The site on UPF0235 protein C00003105_00029, from the unclassified ANME-2 cluster, posed a problem of mixed chemistry. Its helices and loops set hydrophobic side chains among lysines and acids, so a binder had to cover oily surface without stranding charges away from water.

Target sequence: MTITDAVKKSSNGVIIDLEVIPESKNVKIISGYNPWRKRITVKLTQPPQKGKANKQLINELSKILMVSESDITLISGQTSHKKTVLIKGMDVKQVLDLLKVFCYE

Starting antibody Fv: VH: EVQLVQSGAEVKKPGESLKISCKGSGYSLTDDAIGWVRQMPGKGLEWMGVILPGWSKARYSPSFQGQVTISADKSISTAYLQWSSLKASDTAMYYCARTDLSDEDESFNRPFDVWGKGTTVTVSS VL: QSVLTQPPSASGTPGQRVTISCSGSSSNIGISNVYWYQQLPGTAPKLFIYRNNERPSGVPDRFSGSKSGTSASLAISGLRSEDEADYYCAALDQSLITYVFGTGTKVTVL

Computed backbone of the complex, before any changes:
Amino acid sequence: MTITDAVKKSSNGVIIDLEVIPESKNVKIISGYNPWRKRITVKLTQPPQKGKANKQLINELSKILMVSESDITLISGQTSHKKTVLIKGMDVKQVLDLLKVFCYE
Amino acid sequence: EVQLVQSGAEVKKPGESLKISCKGSGYSLTDDAIGWVRQMPGKGLEWMGVILPGWSKARYSPSFQGQVTISADKSISTAYLQWSSLKASDTAMYYCARTDLSDEDESFNRPFDVWGKGTTVTVSS
Amino acid sequence: QSVLTQPPSASGTPGQRVTISCSGSSSNIGISNVYWYQQLPGTAPKLFIYRNNERPSGVPDRFSGSKSGTSASLAISGLRSEDEADYYCAALDQSLITYVFGTGTKVTVL
């Protein structure tokens, strides 16, 4: 129902369910929410080929969440627009608070 | 009524350290983000950085990264702005401001809606 | 650096409409909400507009905001002497992941 359904506690940190739109004019980490898939829509500028969009996603999330790229693992969706990332060393509230302050819907 | 109470005016010399404070009155800061804003004499407003509840680190504007330290002590509902070595160019008014993160409203890009009255810092020989 | 440009001044007589522009870019105003702050002489800034065009409780409806493309505007209808202040736009810049202010506009009531 809400964006909080896309951000869940895991034994190793926090997982975030995403739906990536590559080759956009601007990066927008929260460009929308898909309530049926329970995924946060993300716009990226890089193409999907050769893992370029995946690398950009990890880089942009590391900047927003203030963690190193090594703390972010793409756990599913290597070749899909439907992606799930694991963020180590954070809890759900910390992730949501950063998104509420530094991202635009 | 929510208020942010800032520490008093400071007169310092170049090279001295300084730590100024911003304390929540009538509520706890545990659910707020606290930002700091500089206004040099006769100039406009500049975002310096933001600290979020439960974080030990702050996010800094690029112009201020490495120039100041933003921190908080949740046990006394207080945020801090700190210099290890003041310069004359640090002479300015410094405001703190908060945004409320305590509710379950999922709105993003939340406003900084409550401001302290400011702390004047004068750095001169 | 400030990335939001405002005219340095604007003026009007009581009862007139004054408009203040705020020019930004595709990484800030183009994709982020715009805020407006009033700063009366010798006081802290006060939030007057958020989410482009919404007013907090207690802000008169003669203040209105709008946004189009990479620009925003604050309008003050029915100008009053108490509106004499500095006005700043602000937005999140998503490429810098930081908030930025406009250069500020001094409104004078003649």

All structures and effects on binding here were computed predictions, not measurements. Binder residues carry HC or LC for the heavy or light chain, each numbered sequentially, and residues without a prefix belong to the target. Each step mutated the current lead, the best design so far.

## Step 1

With HC L52D + HC R59F + LC S26D, the predicted association deteriorated sharply. HC L52 had rested against D97, L98, V101 and F102, HC R59 had hydrogen-bonded to the K63 and I64 backbone, and LC S26 had grazed N26. No reliable pose emerged, but an acid near D97 and a ring unable to replace those bonds were plausible liabilities.

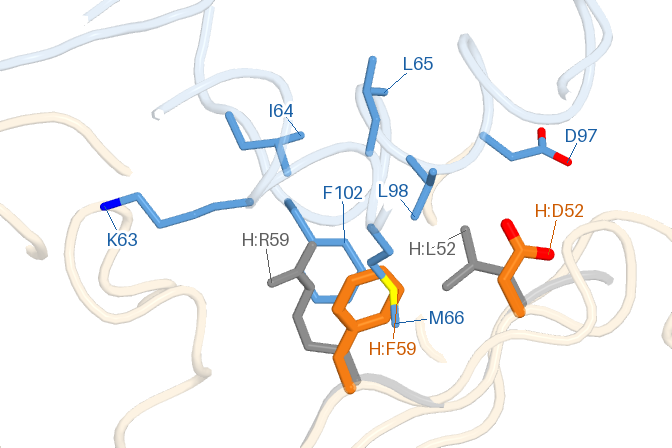
HC R59F + HC L52D overlaid on the earlier pose, with old side chains gray, new ones orange and target residues, including K63, D97 and F102, blue. Here and below, any dashes link polar atoms that lie close in one sampled model; a bond that most other predictions lack is treated as absent in the text.

## Step 2

With HC D31A + LC L92Q in place, predicted binding fell. Alanine removed the salt bridge to K93. Glutamine kept F102, traded C103 for Y104 and bonded to the V101 backbone, apparently too little compensation.

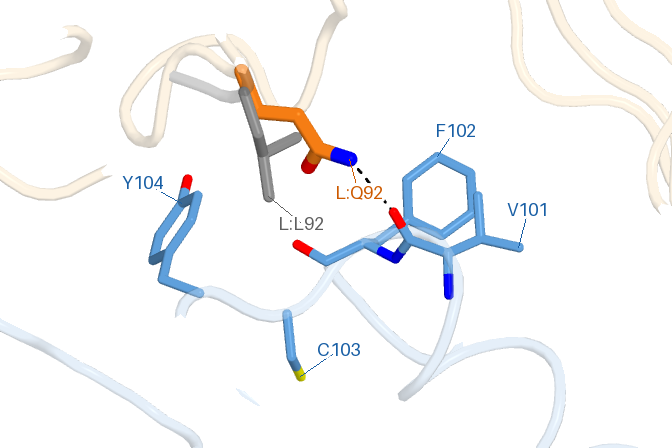
LC L92Q beside target V101, F102, C103 and Y104.

## Step 3

HC R59L + HC R110S + LC L92F greatly decreased the computed affinity. The variant could not be placed with confidence. Leucine could not supply the hydrogen bonds of HC R59, though shortening HC R110 beside K100 or enlarging LC L92 beside F102 and C103 may also have hurt.

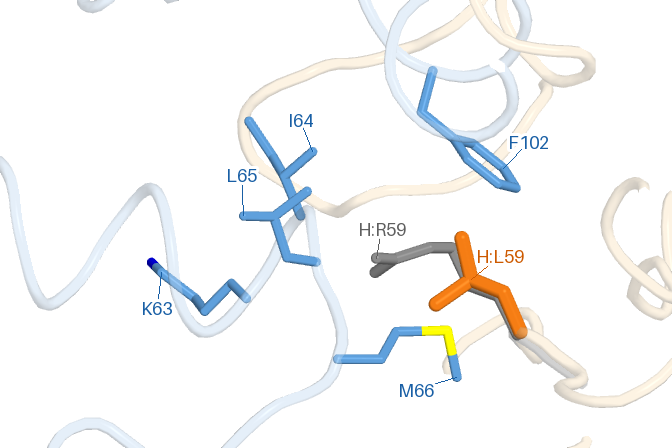
HC R59L overlaid on the earlier pose, near target K63, I64, M66 and F102.

## Step 4

On adopting HC W55Y + LC Q94R, the binder was expected to hold the target more tightly. Tyrosine gave up tryptophan's contacts with M90 and L98, kept Q94 and hydrogen-bonded to D97. Arginine retained Y104 while reaching V27 and bonding to N26. Either new polar link may have helped, and both mutations entered the current lead.

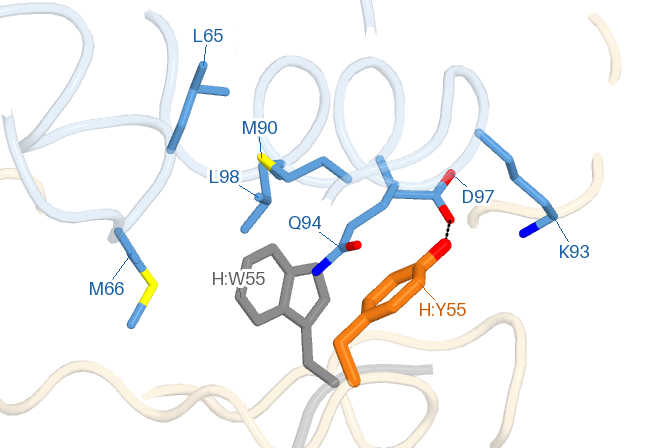
HC W55Y among target M90, Q94, D97 and L98.

## Step 5

HC L52M + LC L92N + LC R94Y was predicted to be highly detrimental relative to the current lead. Methionine exchanged F102 for V101, and asparagine let go of F102 and C103. Tyrosine lost the N26 bond but reached K28, I29 and I64. Uncovering the hydrophobic F102 perhaps outweighed those gains.

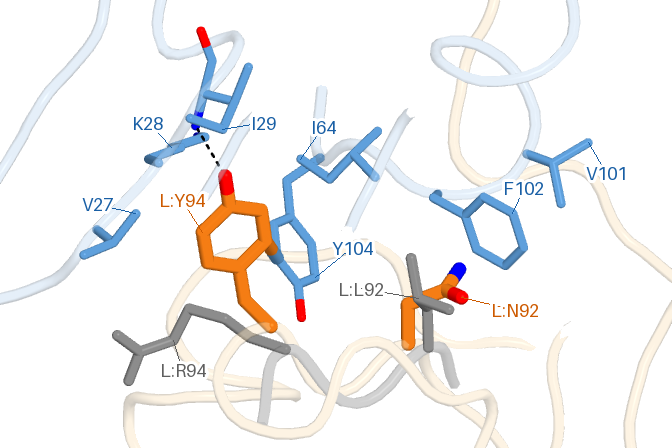
LC R94Y + LC L92N near target K28, I29, F102 and Y104.

## Step 6

With HC Y55E + LC I31R, the modelled association seemed much poorer. HC Y55 had bonded to D97, and LC I31 had leaned on Y104. Repulsion between the new glutamate and D97 was a reasonable suspect, but there was no dependable pose to check.

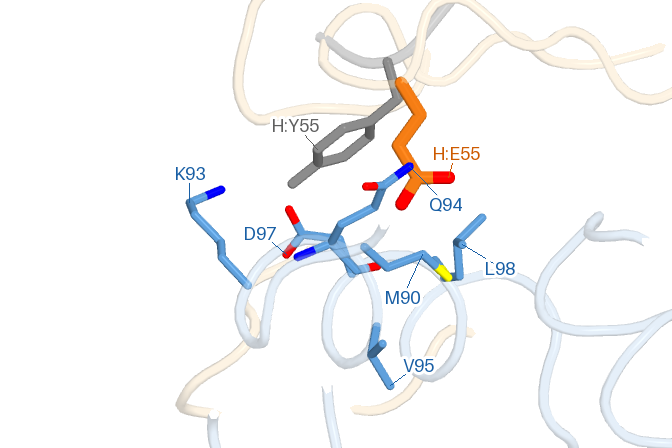
HC Y55E overlaid on the earlier pose, near target Q94, D97 and L98.

## Step 7

Once HC D31Y + HC L101M was in place, computed binding fell steeply. Tyrosine touched K93 without pairing with its charge, while methionine kept D97 and V101 but lost K100. As in step 2, losing the salt bridge accompanied a setback, though neither step isolated it.

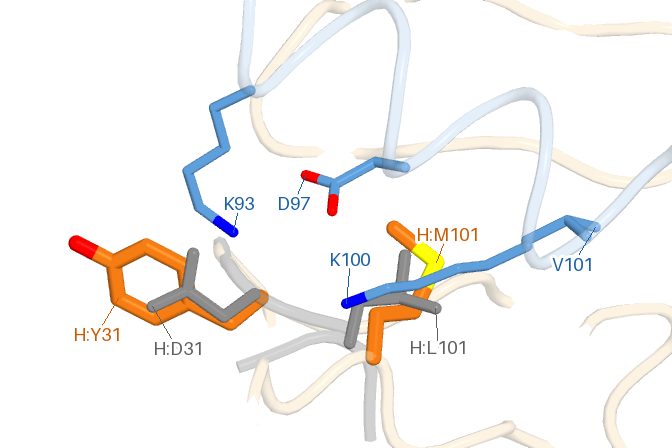
HC L101M + HC D31Y with target K93, D97, K100 and V101.

## Step 8

The HC A33R + HC A58G + LC S32G change cut predicted affinity severely. HC A33 had sat against V101, whereas arginine met K63 and M66 in a different pose, suggesting that it did not fit the original space. The glycines replaced residues with only marginal contacts.

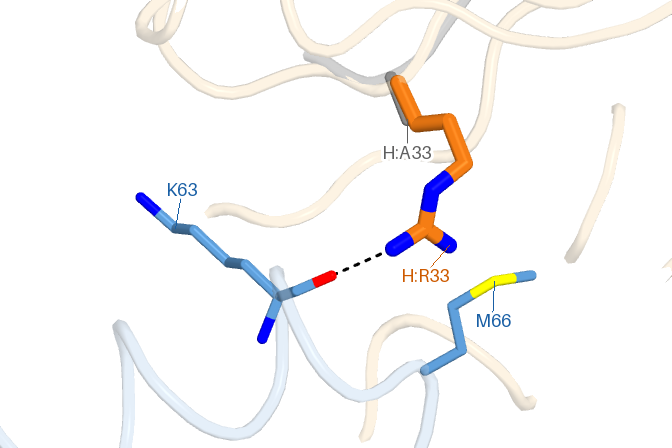
HC A33R near target K63 and M66, with the old binder overlaid on the new pose.

## Step 9

Adopting HC R110D + LC I31Y was expected to weaken the hold on the target. Aspartate might have seemed a better partner for K100, yet it lost arginine's packing and backbone bond there and formed no salt bridge. Tyrosine lay against N26 and K28 instead of Y104, and the HC loop's contacts with T2 and I3 thinned.

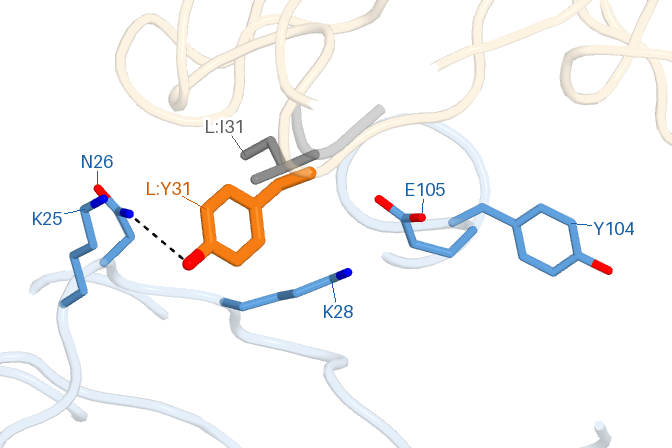
LC I31Y near target N26, K28 and Y104.

## Step 10

Relative to the current lead, HC Y55H + LC I31F was modelled as detrimental. Histidine lost the D97 bond and settled against Q94 and L98, while phenylalanine kept Y104 and added K28. These mixed changes did not clearly explain the decline.

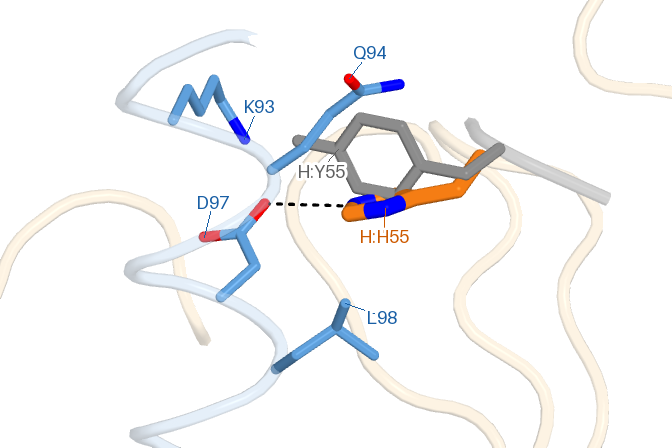
HC Y55H beside target Q94, D97 and L98.

## Step 11

With HC F108L + LC N33D + LC L92N, the predicted association worsened greatly. Leucine kept I3 and found Y104 but lost the ring's contacts with I30, L99, C103 and E105. Aspartate brought a like charge near E105, and asparagine again abandoned F102. Each could have contributed.

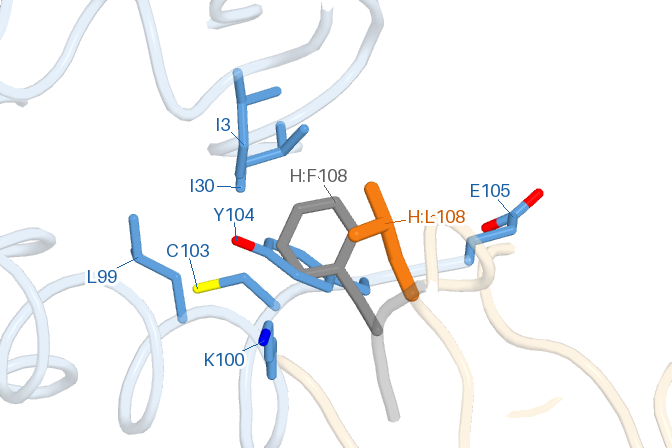
HC F108L among target I3, I30, L99 and Y104.

## Step 12

With HC A33P + HC F108L + HC R110Y installed, modelled binding plunged. Proline preserved the V101 contact, but leucine disengaged and tyrosine only brushed K100. The third HC loop had probably lost support, and the bond from HC Y55 to D97 also disappeared.

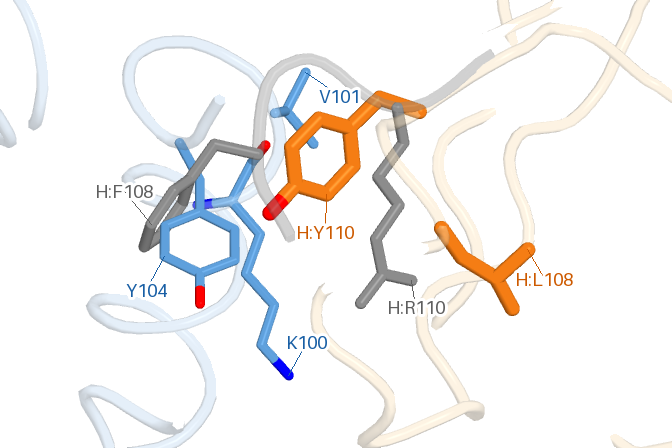
HC F108L + HC R110Y near target K100, V101 and Y104, with the old binder overlaid on the new pose.

## Step 13

HC D103R + LC I31N increased the binder's predicted affinity. Asparagine left Y104 to lie against K28 and hydrogen-bond to the V27 backbone, a task suited to its small amide. Arginine lost a backbone bond to K100, although neighbouring HC E104 gained a hydrogen bond to T4. Their contributions could not be separated, and both joined the current lead.

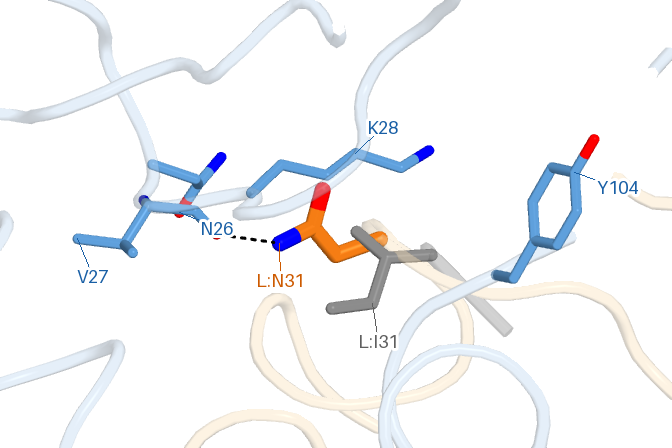
LC I31N beside target V27, K28 and Y104.

## Step 14

Taking on HC Y55T + HC F108Y + HC F112Y was expected to tighten the grip. Threonine surrendered hydrogen bonds to K93, Q94 and D97 and nestled against Q94 and L98, so the D97 bond was evidently dispensable. HC Y108 met E105 instead of K100 and Y104, while HC position 112 made no lasting contact either way. Gains nearby may have mattered: HC G54 bonded to Q94, HC K57 reached L98 and LC Y35 bonded to E105. All three mutations were carried forward.

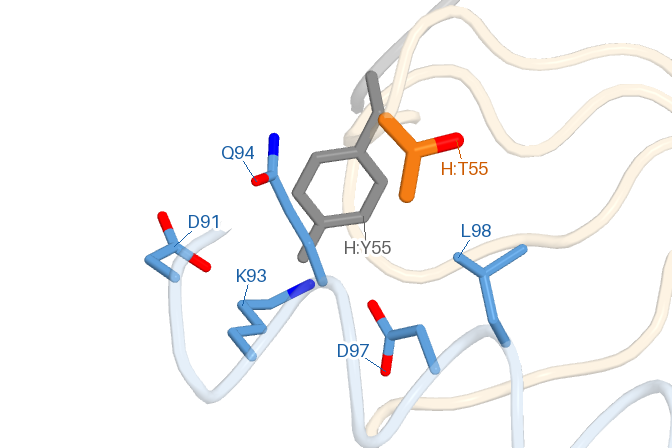
HC Y55T near target K93, Q94, D97 and L98.

## Step 15

HC S56G + HC S102G was predicted to be roughly neutral for binding. Neither position engaged the target steadily before or after, so there was presumably little to lose. The current lead kept its serines.

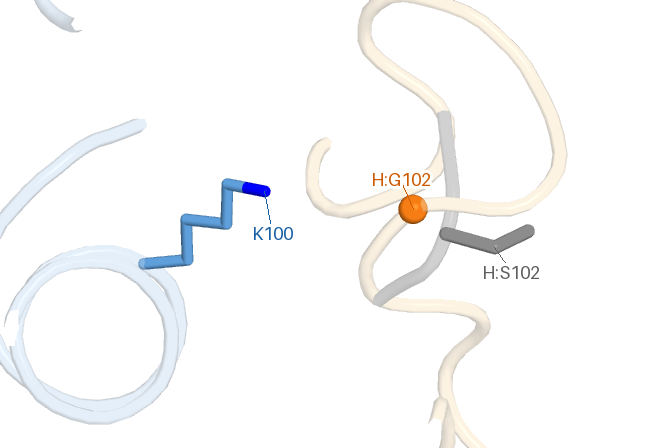
HC S102G with target K100.

## Step 16

With HC V50Y + LC N31D + LC L92R, the computed association deteriorated. Tyrosine and arginine both kept F102 and added V101, and salt bridges formed from LC D31 to K28 and from LC R92 to E105. However, the hydrogen bonds of LC N31 to V27 and K28 vanished, and LC R94 lost its own bridge to E105. The new charge pairs may merely have displaced better interactions.

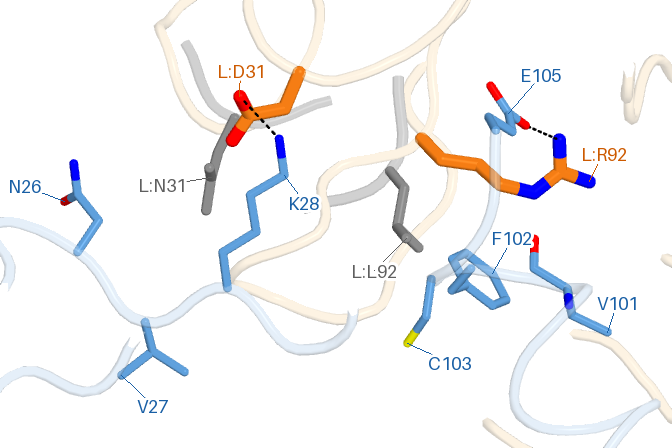
LC L92R + LC N31D near target V27, K28, F102 and E105.

## Step 17

With HC E104D + HC S107D in place, predicted binding stayed about level. HC E104 had only skimmed T2, T4 and K100, as HC S107 had Y104 and E105. Neither aspartate found a stable partner, and LC Y35 lost its E105 bond at little apparent cost. The mutations were not kept.

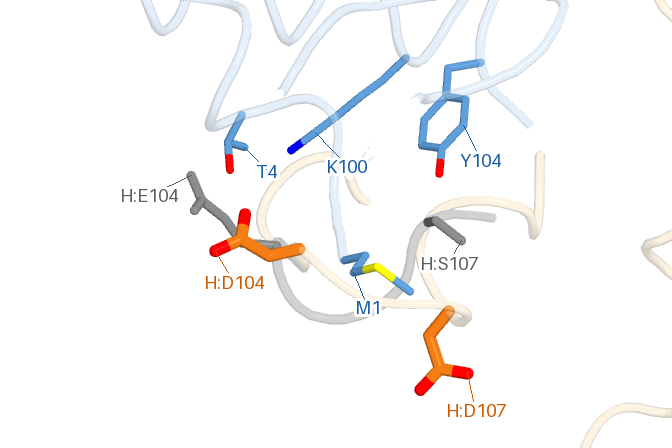
HC E104D + HC S107D with target T4, K100 and Y104.

## The resulting design

The best design came from step 14 and was predicted to bind far better than the start. It carried HC W55T + HC D103R + HC F108Y + HC F112Y + LC I31N + LC Q94R.

Final sequence: VH: EVQLVQSGAEVKKPGESLKISCKGSGYSLTDDAIGWVRQMPGKGLEWMGVILPGTSKARYSPSFQGQVTISADKSISTAYLQWSSLKASDTAMYYCARTDLSREDESYNRPYDVWGKGTTVTVSS VL: QSVLTQPPSASGTPGQRVTISCSGSSSNIGNSNVYWYQQLPGTAPKLFIYRNNERPSGVPDRFSGSKSGTSASLAISGLRSEDEADYYCAALDRSLITYVFGTGTKVTVL

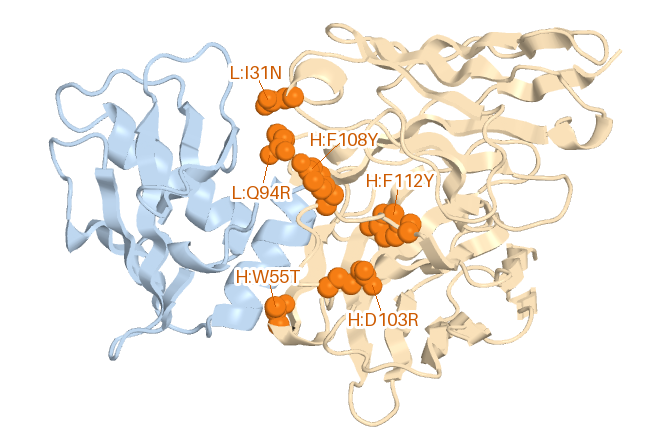
The final complex, with the target pale blue, the binder pale orange and side chains that differ from the start as orange spheres.

Because mutations always came in groups, the lessons for single positions remained inferences. The predictions favored aliphatic side chains at HC V50, HC L52, HC L101, LC L92 and LC I97 over the target's L98, V101 and F102. Around that centre they favored well-placed polar groups: HC D31 paired with K93, HC R59 bonded to the K63 and I64 backbone, LC N31 bonded to the V27 backbone, and LC R94 joined polar LC residues around E105. Compact threonine suited HC position 55, and an aromatic ring suited HC position 108.

The predictions disfavored new acids at HC positions 52 and 55 near D97, a long side chain at HC position 33, and replacements for HC D31, HC R59, HC R110 or LC L92. Overall, they favored keeping the hydrophobic centre covered while refining its polar rim, without trading established hydrogen bonds for extra salt bridges.